The starting design is a 116-residue nanobody directed at carbonic anhydrase from Candidatus Falkowbacteria. Every structure and binding outcome described here is computed, and none is measured.

Target sequence: MSHTCNSLLLTCIDFRFNEAIRDWAKEQGLIKDFDLVSLAGAQKNFLDEDTKSVALKQLEISSRLHGIKTVLLVAHQDCGAYGGSKAFASWDEEKAKYAEDLEKAESLIKERFSILAVRKLILTFDANMNVELKEILKP

Starting design: EVKLVESGGGLVQPGGSLRLSCAASGSTSGLNIMGWYRQTPGKQRDLVADITKGGFALYGDSVKGRFTISRDNTKNTVYLQMNSLKPEDTAVYYCYGRVISEGDYWGQGTQVTVSS

Folding the sequences together gives this model.
Amino acid sequence: MSHTCNSLLLTCIDFRFNEAIRDWAKEQGLIKDFDLVSLAGAQKNFLDEDTKSVALKQLEISSRLHGIKTVLLVAHQDCGAYGGSKAFASWDEEKAKYAEDLEKAESLIKERFSILAVRKLILTFDANMNVELKEILKP
Amino acid sequence: EVKLVESGGGLVQPGGSLRLSCAASGSTSGLNIMGWYRQTPGKQRDLVADITKGGFALYGDSVKGRFTISRDNTKNTVYLQMNSLKPEDTAVYYCYGRVISEGDYWGQGTQVTVSS
Repeated sequence: MSHTCNSLLLTCIDFRFNEAIRDWAKEQGLIKDFDLVSLAGAQKNFLDEDTKSVALKQLEISSRLHGIKTVLLVAHQDCGAYGGSKAFASWDEEKAKYAEDLEKAESLIKERFSILAVRKLILTFDANMNVELKEILKP
Repeated sequence: EVKLVESGGGLVQPGGSLRLSCAASGSTSGLNIMGWYRQTPGKQRDLVADITKGGFALYGDSVKGRFTISRDNTKNTVYLQMNSLKPEDTAVYYCYGRVISEGDYWGQGTQVTVSS
């Protein structure tokens, strides 16, 4: 039996989103096929010198030991590491900041691990306060 | 064990289109990711596109907006629609499949040549 998985999913510690992440992974057929990394601020960990080496180390380990091909970077709405939604004038500004930091993290990852693909995702609240996970698209 | 068989490669002029198909057979129950890689001589295989069983598609940067991947789970078949083809798309295209607990499977490859 192979000891490999397709992806590393990197997400925040925020407890509100755990079920949505697992439900999405199940829908995609990724259960038992991704490593999970949960770090406060998720993508921000690649941009802070105090955490960068730890975040990159997880990618190195998963690449070497599990043969991952894809990194799933998952941001979320109302992230405490960014001061929450109230720290922004609008959802558009908040989302733009996450998109900017996700792109910076992607660039760093691709520079260090040129064979890894990177997917940029975001967890948001819909009109009924249910959580959705979807790809974050540039405006 | 899974067997992957590609079809649809060939010669096309720049700006043209091709559609690749890949059918999987054998033990396909855990075939959760299918896709396409391509390789030019002397280089590593590069991701062109892949797609999960749930329909979540990922594209390589050089093909975004020009290529579309799709998948028919009932036929265990993946398709790559390649539009606006360029000479730099010339490569051997390999079908890729991933089965949970078994790992990665590769087709034999199909040549795509974009030349005037």

Residues are numbered sequentially along each chain, not by an antibody scheme. In the binder's CDR2, Thr52 hydrogen-bonds to Gln28 on a target helix, Phe56 lies between that helix and the strand bearing Arg119, and Leu58 rests on the same strand. In CDR3, Arg98 forms a salt bridge with target Asp33, Tyr96 and Asp104 meet target Lys69, and Ser101 pairs with the target's N-terminal backbone. Asn32 and Ile33 of CDR1 touch target loops, and framework Asp61 pairs with target Lys110. Each design is compared with the best so far, called the incumbent.

## Design 1: position 102

The binder receives histidine in place of Glu102, a CDR3 residue that only grazes target Ser2. The variant shows essentially unchanged predicted binding, and the starting design remains the incumbent. Histidine makes equally little contact with Ser2, although binder Leu58 loses its packing against target Ala117. Position 102 is probably too peripheral for this exchange to matter.

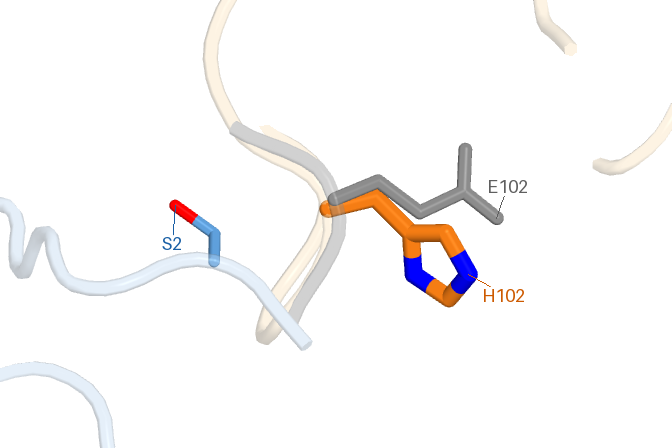
Histidine (orange) in place of Glu102 (gray), with target Ser2 (blue). In every panel, a dashed line is a polar contact in that particular model; the text goes by what most predictions agree on, which may be fewer bonds.

## Design 2: position 54

This design has aspartate in place of Gly54, which lies in CDR2 just within reach of target Glu27 and Gln28. The substitution is predicted to be strongly affinity-reducing and is discarded. No reliable bound arrangement emerges. The loop may need glycine's backbone freedom, or may lack room for a side chain beside the helix.

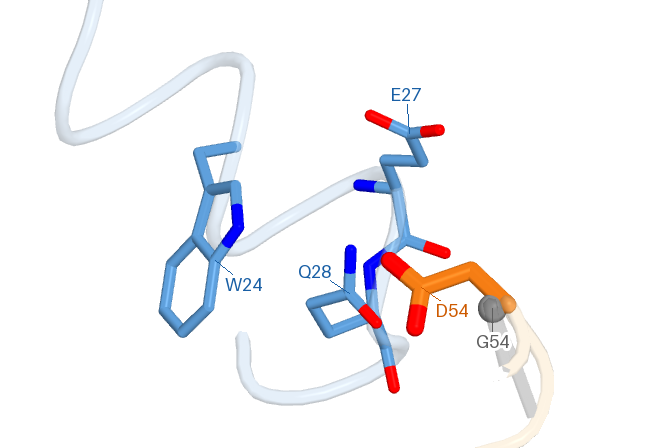
Aspartate in place of Gly54, overlaid on the earlier pose, with target Trp24, Glu27 and Gln28.

## Design 3: position 55

Next comes serine in place of Gly55, which brushes target Gln28. Grafting it onto the incumbent leaves the modelled grip about the same, and glycine is retained. Serine also stays at the margin of Gln28, while binder Phe56 stops packing against that residue. This position seems to accept a small side chain without profiting from it.

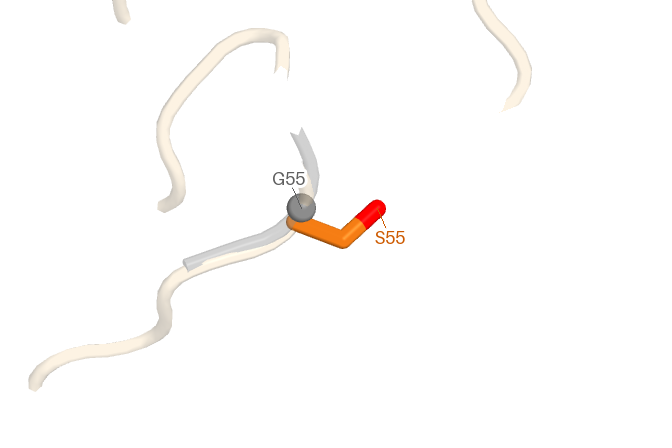
Serine in place of Gly55, with no target residue near enough to draw.

## Design 4: position 56

The substitution is serine in place of Phe56, which packs against target Trp24, Gln28, Arg119 and Leu121 and bonds to Gln28 through its backbone. With serine, the binder is predicted to hold the target much more firmly, and this design becomes the incumbent.

Ser56 makes backbone hydrogen bonds to target Gln28 and Arg119, and side-chain bonds to Arg119 and Glu135. Binder Asp50 gains a salt bridge with Arg119, and binder Asn32 a hydrogen bond to target Asp33. In exchange, binder Ala57 loses its backbone bond to Arg119, and binder Arg98 its packing on Asp33. A small hydroxyl-bearing residue probably lets CDR2 settle into a polar network that outweighs the ring's packing.

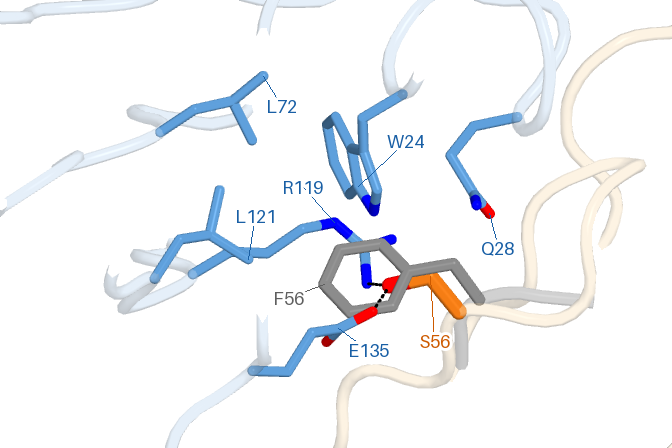
Serine in place of Phe56, with target Trp24, Gln28, Arg119, Leu121 and Glu135.

## Design 5: position 96

CDR3 receives arginine in place of Tyr96, which lies against target Lys69. If this is engineered into the binder, the target is expected to find it a far looser partner, so tyrosine stays. Arginine still contacts Lys69 and adds a hydrogen bond to target Asn6, but the salt bridges from binder Asp104 to Lys69 and binder Asp50 to target Arg119 disappear. A positive charge beside the lysine plausibly unsettles the interface.

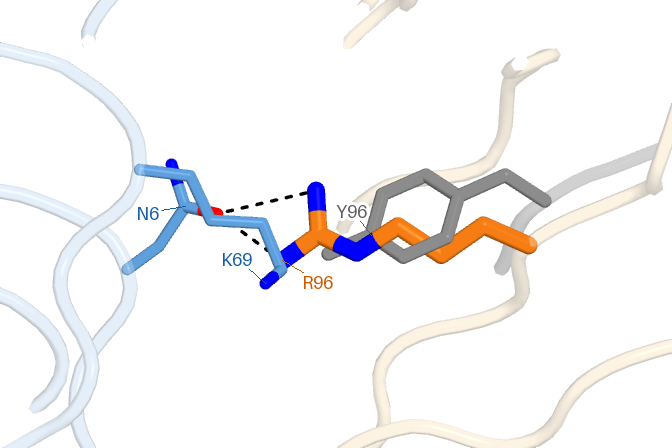
Arginine in place of Tyr96, with target Asn6 and Lys69.

## Design 6: position 58

This design carries asparagine in place of Leu58, which rests on target Ala117 and Arg119. Within the binder, the change sharply decreases predicted affinity and is not kept. The complex cannot be modelled with confidence. A polar amide is presumably a poor substitute for leucine against alanine's methyl group and the aliphatic part of arginine.

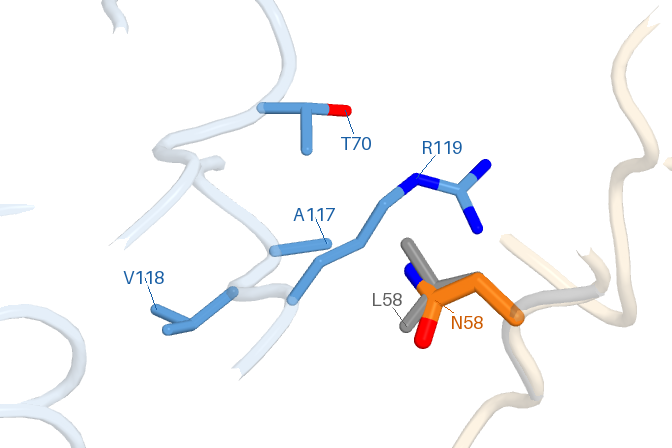
Asparagine in place of Leu58, overlaid on the earlier pose, with target Thr70, Ala117, Val118 and Arg119.

## Design 7: position 58

The same contact with target Ala117 and Arg119 now receives tryptophan in place of Leu58. The variant shows greatly reduced predicted binding, and the incumbent stands. Its placement is too uncertain to assign contacts, but the indole may be too bulky for the space that leucine fills.

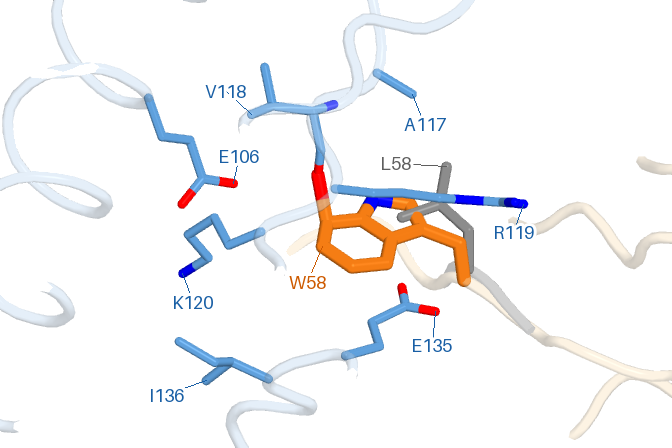
Tryptophan in place of Leu58, with target residues including Ala117, Val118, Arg119 and Glu135.

## Design 8: position 52

The binder takes asparagine in place of Thr52, which both hydrogen-bonds to and packs against target Gln28. For the modelled complex, this is a strongly affinity-reducing change, and threonine is retained. No dependable pose results. Asparagine can form hydrogen bonds too, so the likely requirement is threonine's short, branched shape and the position of its hydroxyl.

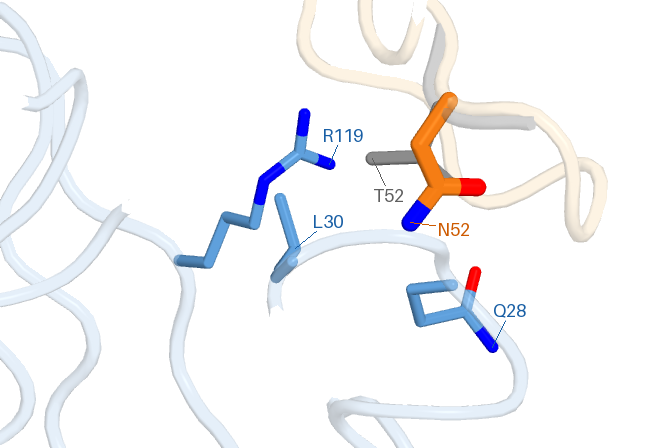
Asparagine in place of Thr52, overlaid on the earlier pose, with target Gln28, Leu30 and Arg119.

## Design 9: position 58

Here the substitution is tyrosine in place of Leu58, over target Ala117 and Arg119. Grafting it onto the incumbent greatly loosens the predicted grip, and it is dropped. The binding mode is unresolved. As with tryptophan, a large rigid ring may not fit against this strand.

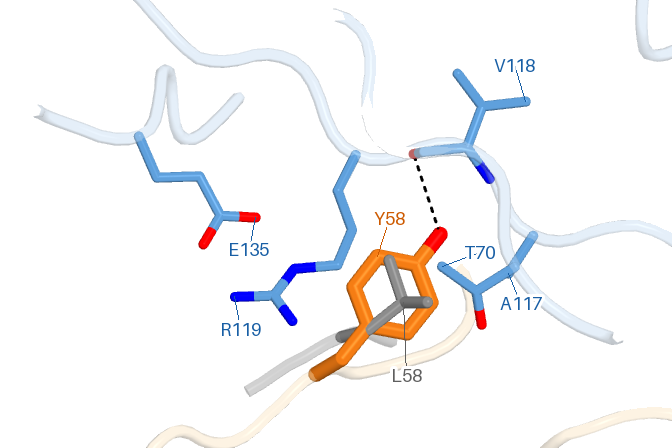
Tyrosine in place of Leu58, with target Thr70, Ala117, Val118, Arg119 and Glu135.

## Design 10: position 100

CDR3 receives threonine in place of Ile100, which leans on target Asp33. With threonine, the binder is predicted to hold the target more firmly, and the substitution joins Ser56 in a new incumbent. Thr100 packs against both Lys32 and Asp33 of the target, although binder Asn32 loses its hydrogen bond to Asp33. A smaller, more polar side chain that keeps the branching probably suits this charged loop.

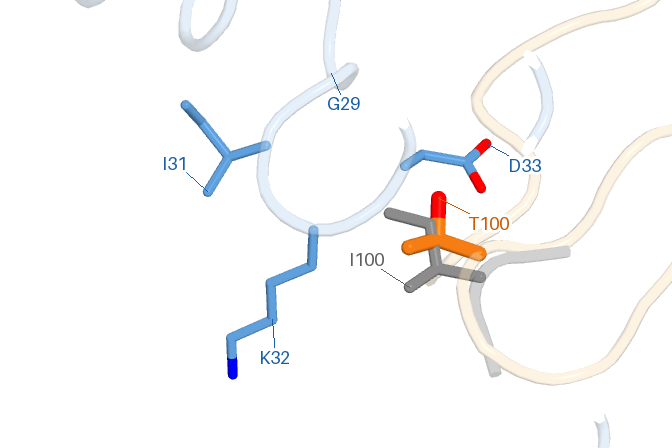
Threonine in place of Ile100, with target Gly29, Ile31, Lys32 and Asp33.

## Design 11: position 58

This design has phenylalanine in place of Leu58, the residue covering target Ala117 and Arg119. The target is expected to find the resulting binder a much looser partner, and leucine stays. Phenylalanine reaches both target residues, but binder Ile33 loses contact with target Leu30, and binder Ser56 loses its backbone bond to target Gln28. The ring appears to fit only at the expense of contacts elsewhere.

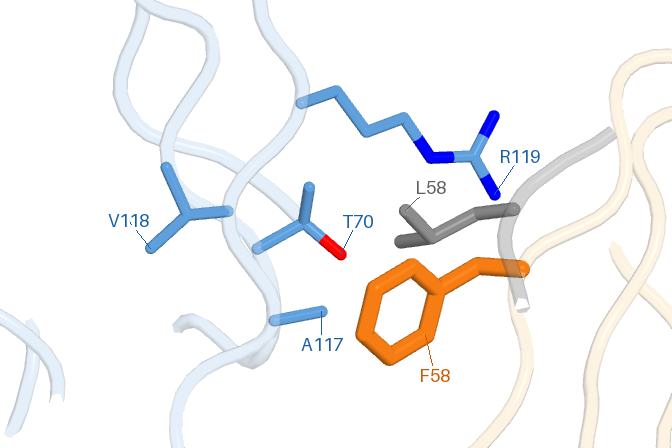
Phenylalanine in place of Leu58, with target Thr70, Ala117, Val118 and Arg119.

## Design 12: position 54

Aspartate in place of Gly54, at the fringe of target Glu27 and Gln28, is now tested in the binder carrying Ser56 and Thr100. The change steeply decreases computed affinity and is rejected. Again no trustworthy pose emerges, suggesting a local constraint on the loop that those two substitutions do not relieve.

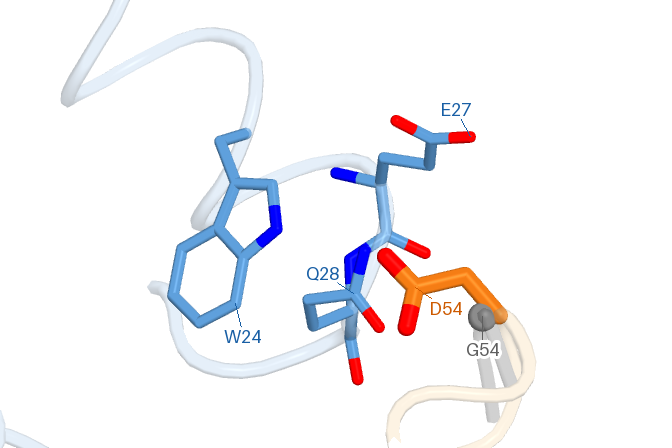
Aspartate in place of Gly54, overlaid on the incumbent's pose, with target Trp24, Glu27 and Gln28.

## Design 13: position 56

The binder receives glutamate in place of Ser56, which hydrogen-bonds to target Gln28, Arg119 and Glu135. The variant shows far weaker predicted binding, so serine remains. The binder cannot be placed reliably. Although glutamate could in principle pair with Arg119, it is probably too long for this network and may be repelled by Glu135.

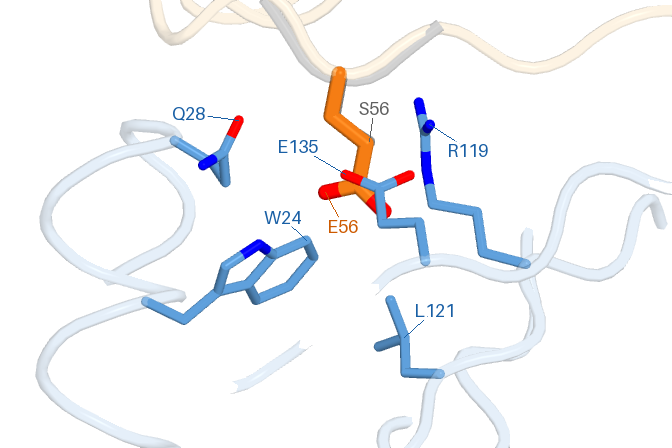
Glutamate in place of Ser56, overlaid on the earlier pose, with target Trp24, Gln28, Arg119, Leu121 and Glu135.

## Design 14: position 54

The substitution is asparagine in place of Gly54, which skims target Glu27 and Gln28. It is computed to be strongly affinity-reducing and is set aside. The bound geometry is once more uncertain. Since a neutral amide fails as aspartate does, crowding or backbone strain is a likelier cause than charge alone.

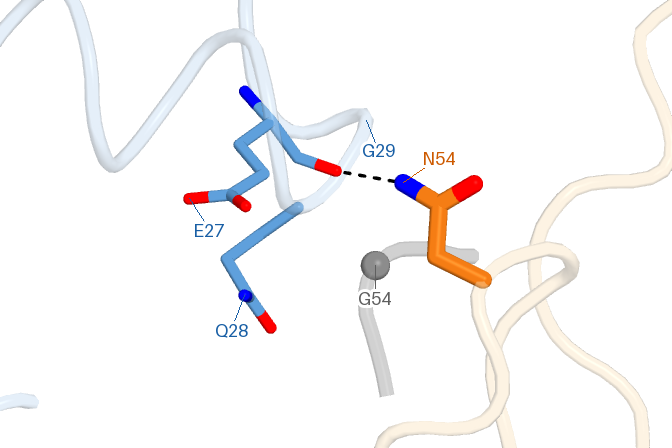
Asparagine in place of Gly54, with target Glu27, Gln28 and Gly29.

## Design 15: position 57

CDR2 receives glutamate in place of Ala57, which has only glancing contact with target Arg119, Glu135 and Leu137. Grafting it onto the incumbent improves the predicted grip, and it is carried forward with Ser56 and Thr100. Glutamate touches the same residues just as lightly, so the contacts do not explain the gain. Longer-range attraction to Arg119 is one possibility.

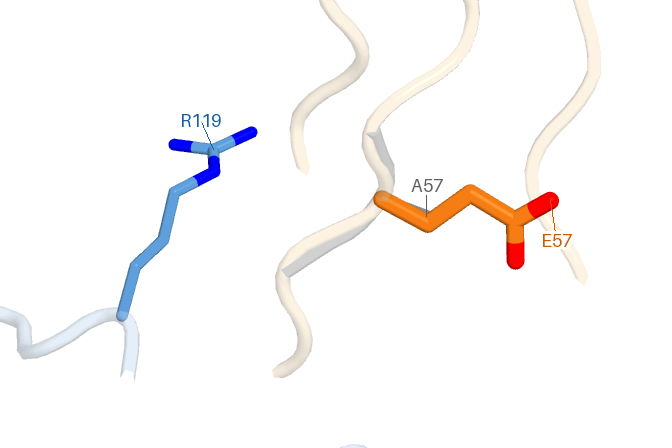
Glutamate in place of Ala57, with target Arg119.

## Design 16: position 56

Phenylalanine in place of Ser56 restores the starting residue where serine bonds to target Gln28, Arg119 and Glu135. With it, the modelled binder holds the target much less firmly, and the incumbent is unchanged. The ring packs against target Trp24, Arg119, Leu121 and Glu135, and binder Glu57 gains a backbone bond to Arg119. However, serine's hydrogen bonds vanish, as does the salt bridge from binder Asp50, supporting the inference that the polar network matters more than aromatic packing.

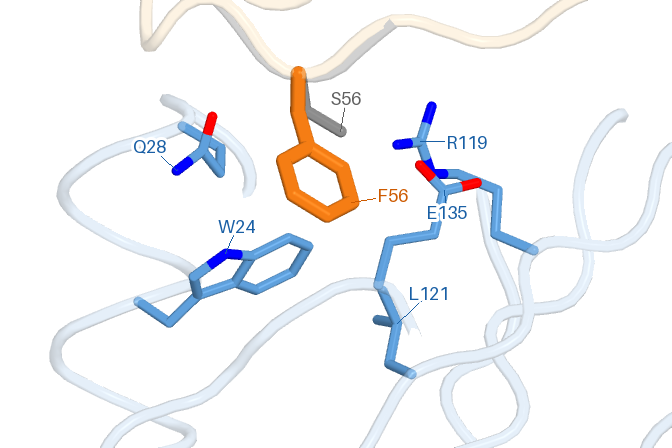
Phenylalanine in place of Ser56, with target Trp24, Gln28, Arg119, Leu121 and Glu135.

## Design 17: position 56

This design places asparagine in place of Ser56, amid the same bonds to target Gln28, Arg119 and Glu135. If it is built into the binder, the target is predicted to find a far looser partner, so serine is kept. Asparagine preserves the backbone bond to Arg119 and a bond to Glu135, but loses the Gln28 contacts and the side-chain bond to Arg119. Polarity alone seems insufficient without serine's small size.

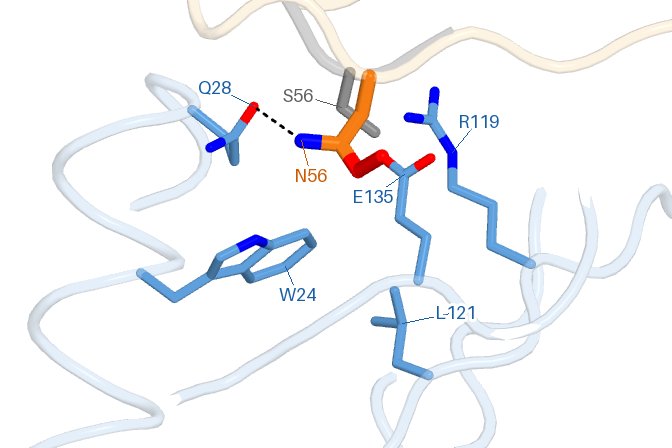
Asparagine in place of Ser56, with target Trp24, Gln28, Arg119, Leu121 and Glu135.

## Design 18: position 52

The binder takes aspartate in place of Thr52, a packing and hydrogen-bonding partner of target Gln28. The change greatly decreases predicted affinity and is not adopted. No convincing complex is obtained. Like asparagine, aspartate lacks threonine's hydroxyl and methyl groups, which probably provide the fit to Gln28.

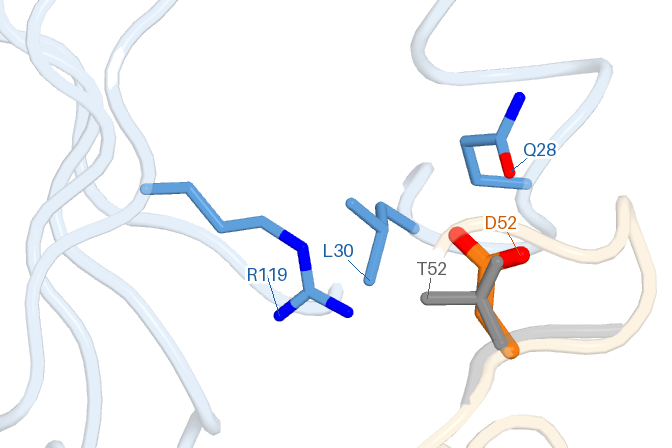
Aspartate in place of Thr52, overlaid on the earlier pose, with target Gln28, Leu30 and Arg119.

## The resulting interface

The best design overall is design 15, with serine in place of Phe56, glutamate in place of Ala57 and threonine in place of Ile100. Its interface is modelled with confidence, and its predicted binding is far better than that of the starting design.

Final design: EVKLVESGGGLVQPGGSLRLSCAASGSTSGLNIMGWYRQTPGKQRDLVADITKGGSELYGDSVKGRFTISRDNTKNTVYLQMNSLKPEDTAVYYCYGRVTSEGDYWGQGTQVTVSS

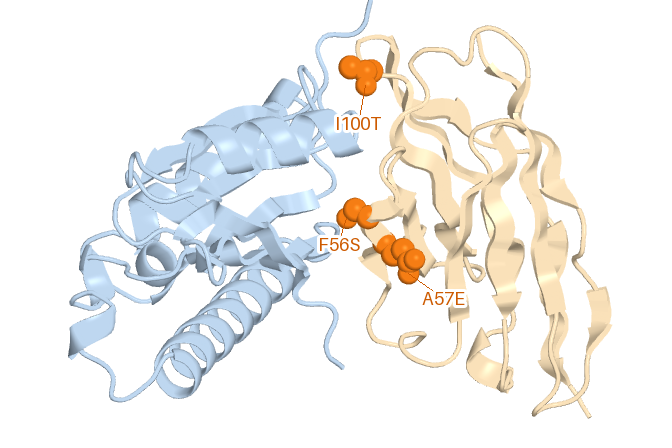
The final complex, with the target pale blue, the binder pale orange and the side chains that differ from the start as orange spheres.

The predictions favor a binder whose CDR2 fits closely around target Gln28 and Arg119. On the binder, this means a small hydrogen-bonding serine at 56, a branched hydroxyl-bearing threonine at 52, glycine at 54 and a medium-sized aliphatic leucine at 58. Glutamate is favored at 57 for reasons that remain unclear, and threonine at 100 beside target Lys32 and Asp33. Binder Tyr96 is preferred to arginine against target Lys69. Salt bridges from binder Asp50, Asp61, Arg98 and Asp104 support the modelled interface, although no substitution tests those residues directly.

The predictions disfavor aspartate or asparagine at binder positions 52 and 54, side chains larger than serine at 56, aromatic rings or an amide at 58, and a positive charge at 96. At this site, they reward compact side chains that preserve the polar network over added bulk.